Nanobody design against cytochrome P450

This site on cytochrome P450 asks a nanobody to cover aromatic side chains on a loop while accommodating the charges and backbone polar groups around them. All structures and outcomes here are computed, with effects judged by comparing predicted interfaces rather than by measurement.

Target sequence: MAEKDILGTASDDPVAAKWQVVRDMDANLIDKALVEAAYANPALRALFPLVSHGSLQFSRCTRFPWSQDLPSIFPYDGERHFRVRRLHEPRGSGREQIGGPVTADEAVELVASHLPAGCGPALDGTPDDLESLS

Starting nanobody: QVQLQESGGGLVQAGGSLRLSCAASGSISSLYAFGWYRQAPGKEREQVAGINFPVDAEYADSVKGRFTISRDNDTVYLQMNSLKPEDTAVYYCAAYSPGRGRPVSYKRYWGQGTQVTVSS

Numbering is sequential along each chain, not an antibody scheme. All three binder CDRs meet the target's F64, P65 and W66 stretch. Every substitution is in the binder, and each variant is built on and compared with the current lead, initially the starting nanobody.

Variant 1. Y32F/E58K changes a tyrosine that hydrogen-bonds to the target's W66 backbone and a glutamate paired with target R63. Predicted binding is much weaker, and no reliable pose emerges. Losing the hydroxyl and placing lysine near arginine could both contribute.

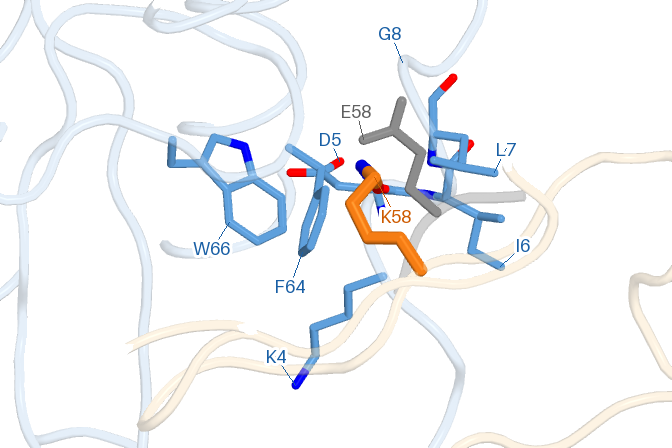
E58K is shown with the old side chain gray, the new one orange and target residues, including F64 and W66, blue. Throughout, dashed lines are the polar contacts of just the one model drawn; the text follows the consensus of the predictions, so the two can differ.

Variant 2. F53G/E58D removes a CDR2 ring resting on target H53 and shortens the acid at target R63. The variant is predicted to bind more tightly and becomes the current lead. Binder D58 keeps the salt bridge and the hydrogen bond to the target's F64 backbone, adding contact with W66, while the glycine makes little contact. The shorter acid may fit more closely, though either substitution could be responsible.

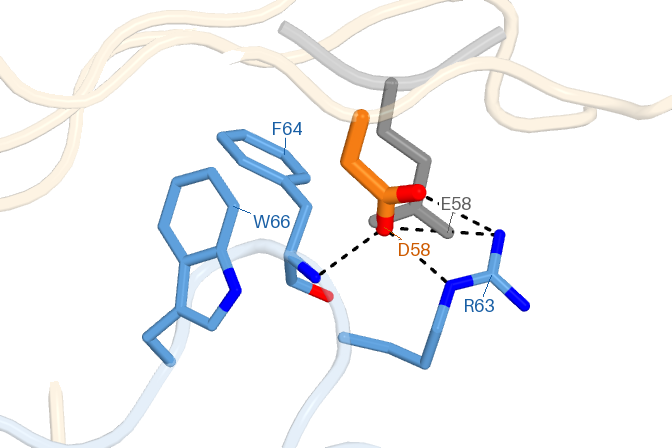
E58D is shown with target R63, F64 and W66.

Variant 3. G50A/R102Y replaces a CDR2 glycine grazing target F64 and W66 and a CDR3 arginine grazing target E131. Modelled binding weakens greatly. The alanine meets target F64 and the tyrosine target P116, but binder D58 loses its salt bridge. Even a methyl at position 50 may disturb the fit.

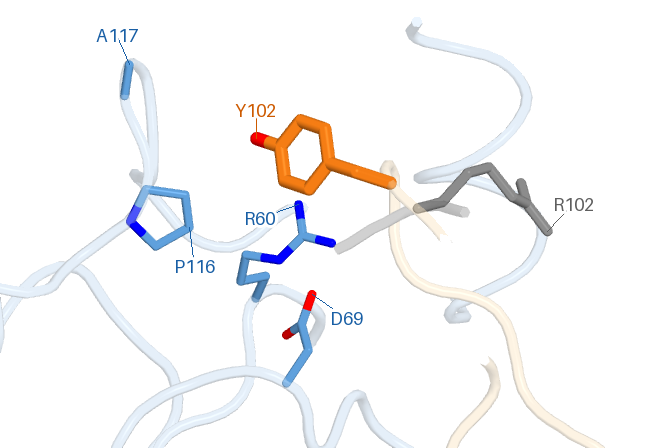
R102Y appears near target D69 and P116, with the old binder overlaid on the new pose.

Variant 4. G35N/G53D gives polar side chains to glycines lying near target F64 and near target S52 and H53, respectively. The pair is predicted to bind much more weakly. Without a dependable pose, crowding or the cost of burying polar groups is only a guess.

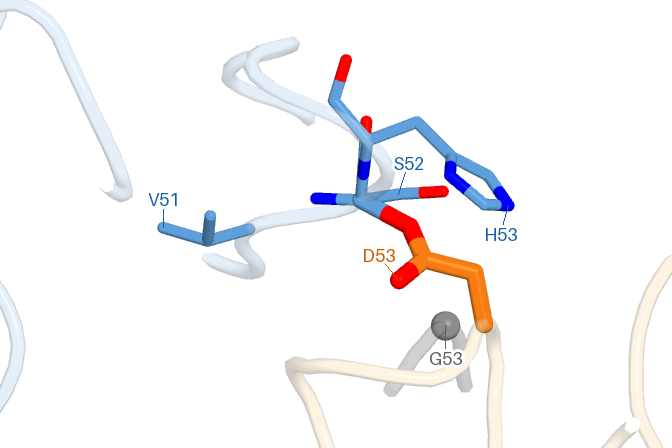
G53D is shown with target V51, S52 and H53.

Variant 5. Y32V/R102H alters the CDR1 tyrosine against target Q68 and the arginine near target E131. Weaker binding is predicted. Valine still reaches Q68 and histidine brushes target D69. Binder Y106 trades its hydrogen bond to target D128 for one to the P65 backbone, but these mixed changes offer no clear explanation.

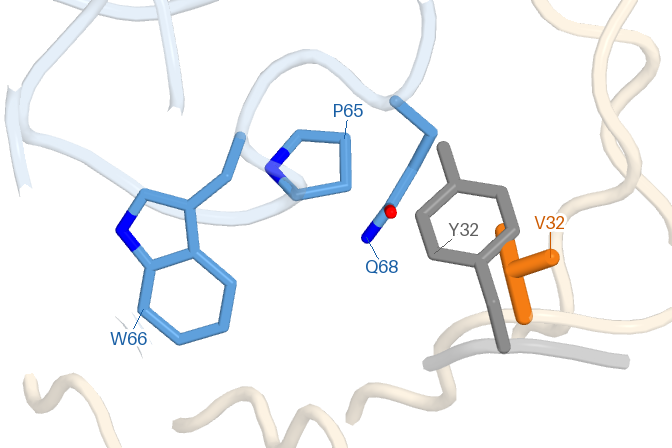
Y32V is shown with target P65, W66 and Q68.

Variant 6. G35L/D56Q changes the glycine near target F64 and a CDR2 aspartate that engages the target's K18 charge, L50 side chain and V51 backbone. It is predicted to bind more weakly. Leucine reaches F64, but the pose shifts and glutamine reproduces none of the aspartate's bonds. Added bulk at either position may displace the binder.

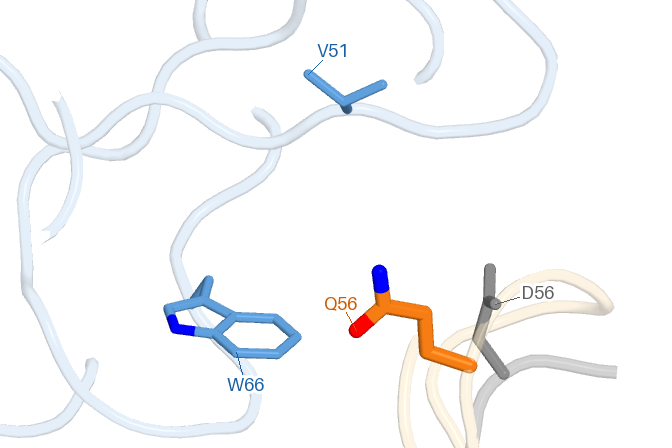
D56Q appears with target V51 and W66, with the old binder overlaid on the new pose.

Variant 7. G35V/N52I replaces the same glycine and a CDR2 asparagine lying against target W66. Computed binding is weaker. Valine contacts target F64 and P65, and isoleucine adds target L50, yet binder Y37 leaves F64 and binder D58 loses its salt bridge. Filling the space at 35 seems to cost existing contacts.

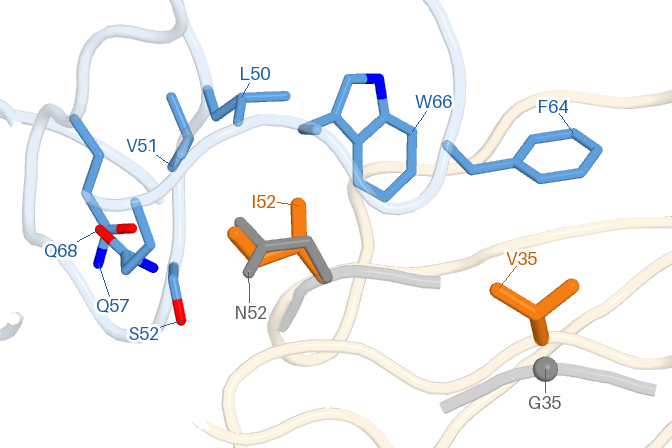
N52I/G35V is shown with target L50, F64 and W66.

Variant 8. I51M/P103Y changes an isoleucine marginal to target F64 and W66 and a CDR3 proline resting on target D69. This variant is expected to bind more weakly. Methionine stays marginal and tyrosine finds no lasting partner, so the proline's contact or its backbone restraint may be missed.

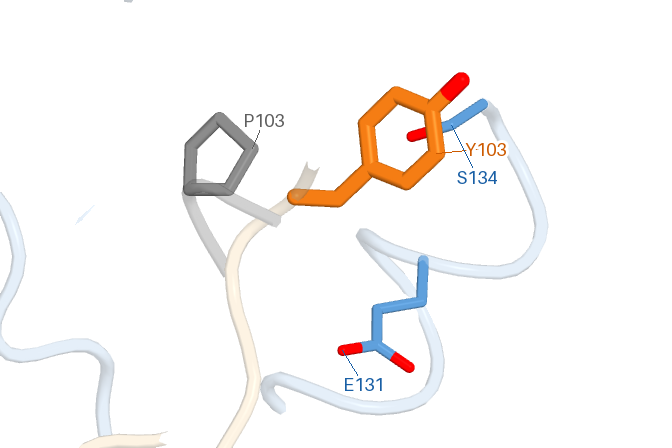
P103Y appears with target E131 and S134, with the old binder overlaid on the new pose.

Variant 9. N52H/D58F puts rings in place of the asparagine at target W66 and the aspartate bonded to target R63 and F64. Predicted binding is about unchanged, and the current lead stays. Histidine adds target L50 and a hydrogen bond to Q57, while phenylalanine lies against F64 and W66. These contacts may offset the aspartate's lost bonds.

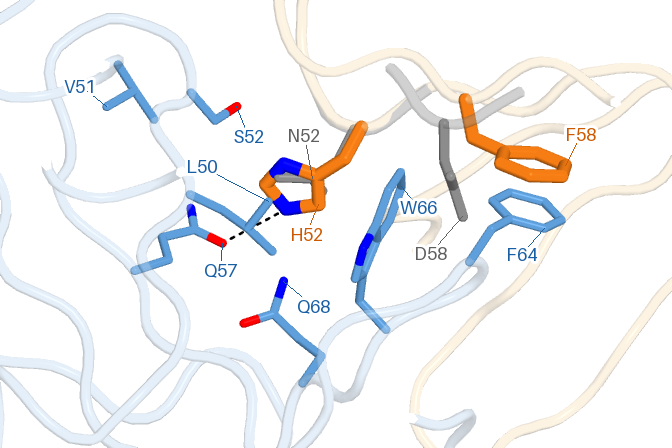
N52H/D58F is shown with target L50, Q57, F64 and W66.

Variant 10. G35A/D56Y enlarges the glycine near target F64 and the aspartate paired with target K18. The prediction is for much weaker binding. Alanine touches F64, and tyrosine keeps the target V51 backbone bond but not the salt bridge. The pose moves and binder D58 loses its bond to the F64 backbone, again suggesting displacement by bulk.

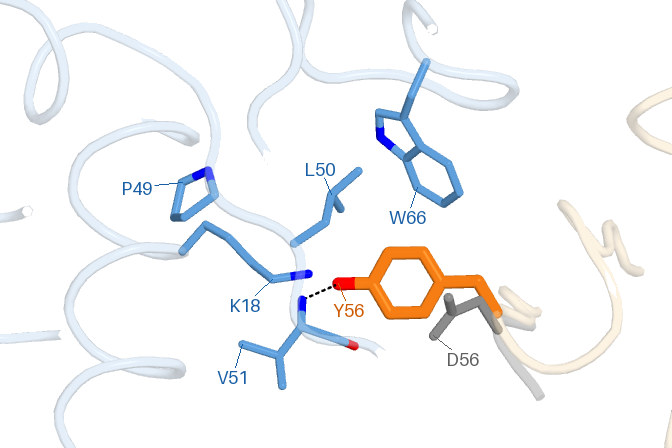
D56Y appears with target K18, L50, V51 and W66, with the old binder overlaid on the new pose.

Variant 11. N52L/D56N makes the residue against target W66 nonpolar and neutralizes the partner of target K18. It is predicted to bind more tightly and becomes the current lead. Leucine spans target L50 and W66, while asparagine hydrogen-bonds to K18 and retains the V51 backbone bond. The pair probably improves hydrophobic burial while preserving polar geometry.

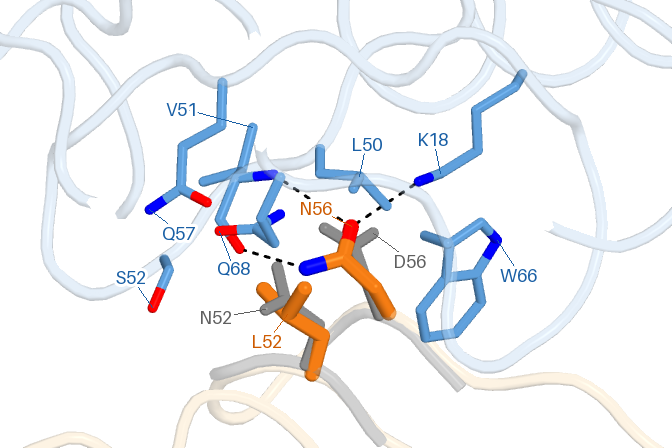
D56N/N52L is shown with target K18, L50, V51 and W66.

Variant 12. G50L/D58Y enlarges the glycine beside target F64 and W66 and the aspartate at target R63. Binding is predicted to be far weaker, with no trustworthy pose. Since phenylalanine at 58 is tolerated in variant 9, crowding at binder position 50 is the likelier cause.

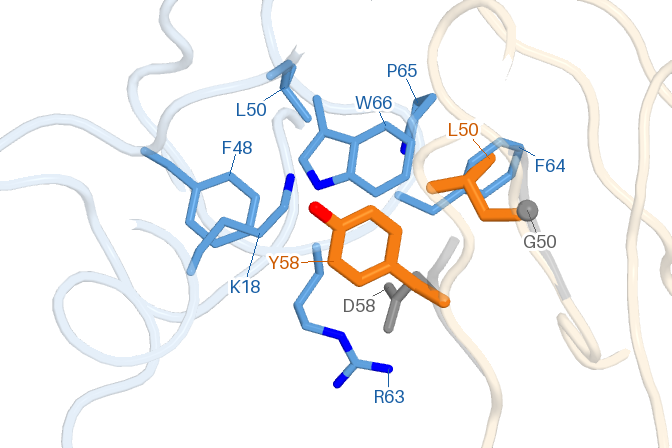
D58Y/G50L is overlaid on the earlier design's pose, with target R63, F64 and W66.

Variant 13. L52I/D58E reshapes the leucine on target L50 and W66 and lengthens the acid at target R63. The variant is predicted to bind much more weakly. Both residues keep their partners, but binder Y37, V55 and Y59 lose contacts with target F64, M25 and R63, respectively. Conservative changes in shape apparently spread to neighbours.

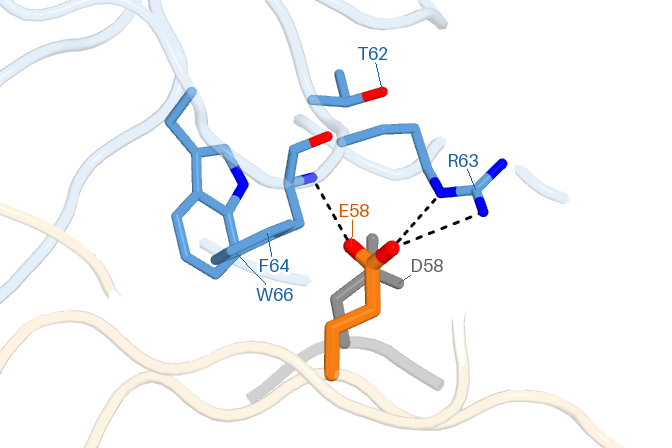
D58E is shown with target R63, F64 and W66.

Variant 14. Y32P/F34P replaces the CDR1 tyrosine bonded to the target's W66 backbone and a phenylalanine skimming target F64. Modelled binding is far weaker. Position 32 disengages, 34 stays peripheral, and CDR3 contacts rearrange, costing binder Y106 its hydrogen bond to target D128. The prolines may distort the backbone.

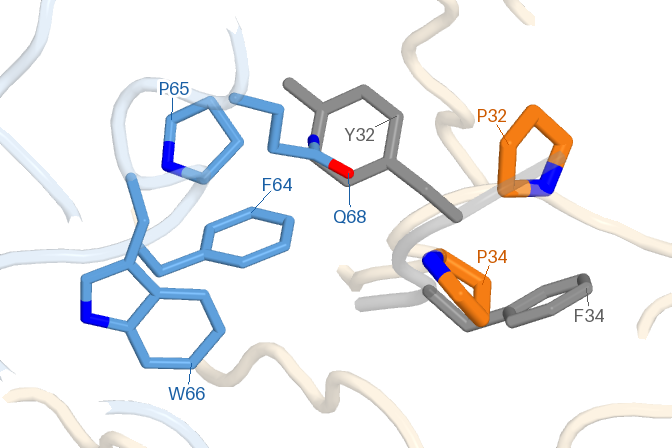
Y32P/F34P is shown with target F64, W66 and Q68.

Variant 15. I51V/L52W trims the isoleucine near target F64 and enlarges the leucine on target L50 and W66. It is predicted to bind more weakly. Valine remains marginal, while tryptophan adds target Q57, S67 and Q68. Binder Y59 loses its backbone bond to target R63, so the large ring may gain contacts at its neighbours' expense.

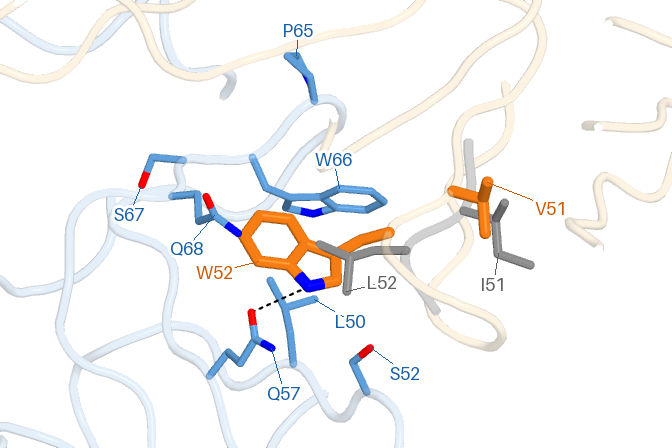
L52W/I51V is shown with target L50, Q57, W66 and Q68.

Variant 16. G50M/N56D changes the glycine beside target F64 and the asparagine bonded to target K18 and V51. Much weaker binding is predicted. Methionine contacts F64 as binder Y37 and Q47 lose it, and the aspartate touches only target W66. Earlier leads accommodate that aspartate, which points to methionine as the problem.

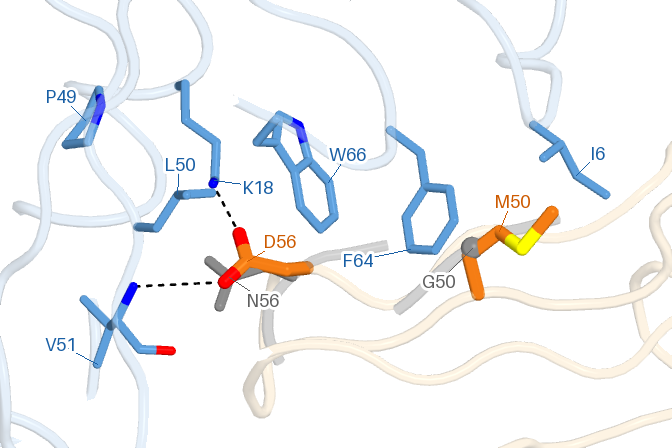
N56D/G50M is shown with target K18, V51, F64 and W66.

Variant 17. Y32H/Y96V replaces tyrosines contacting target W66 and Q68, and target F64 and P65. Computed binding is about the same, so neither substitution is kept. Histidine has no stable partner and valine retains only P65. New contacts from binder L31 and A33 may compensate.

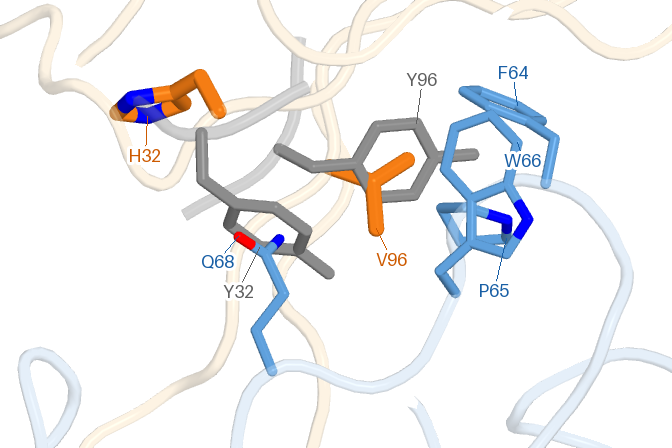
Y96V/Y32H is shown with target F64, P65, W66 and Q68.

Variant 18. F34M/V104G changes the phenylalanine skimming target F64 and a CDR3 valine against target S67, P127 and L130. The variant is predicted to bind more tightly and becomes the current lead. Methionine stays peripheral, the glycine backbone hydrogen-bonds to target D69, and binder P103 and A33 gain target R60 and P65, respectively. Glycine may let CDR3 settle closer, though methionine could also contribute.

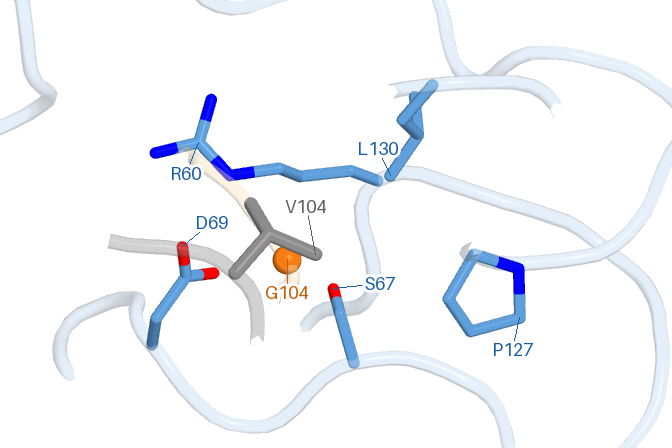
V104G is shown with target R60, S67, D69, P127 and L130.

The best design is variant 18, which carries F34M/N52L/F53G/D56N/E58D/V104G and has a confidently modelled interface. It is predicted to bind much more tightly than the starting nanobody.

Final sequence: QVQLQESGGGLVQAGGSLRLSCAASGSISSLYAMGWYRQAPGKEREQVAGILGPVNADYADSVKGRFTISRDNDTVYLQMNSLKPEDTAVYYCAAYSPGRGRPGSYKRYWGQGTQVTVSS

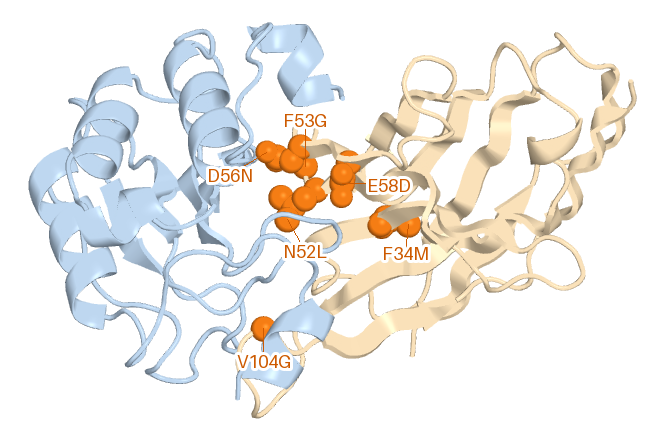
The whole final complex shows the target in pale blue, the binder in pale orange and side chains differing from the start as orange spheres.

The predictions favor a binder that surrounds target F64, P65 and W66 using its own Y32, A33, Y37, Q47 and Y96, although the tyrosines at 32 and 96 can be exchanged together. In CDR2 they favor a medium hydrophobic leucine at 52, glycine at 53, a short hydrogen-bonding asparagine at 56 for target K18 and V51, and aspartate at 58 for target R63 and the F64 backbone. In CDR3 they favor proline at 103 and glycine at 104 near target R60 and D69, with binder Y106 bonded to target D128.

They disfavor replacing the binder's glycines at 35 and 50, larger residues at 56, isoleucine or tryptophan at 52, and prolines at 32 and 34. Because substitutions come in pairs, each preference is an inference, but the pattern favors compact side chains that preserve the fit around the target's aromatic loop.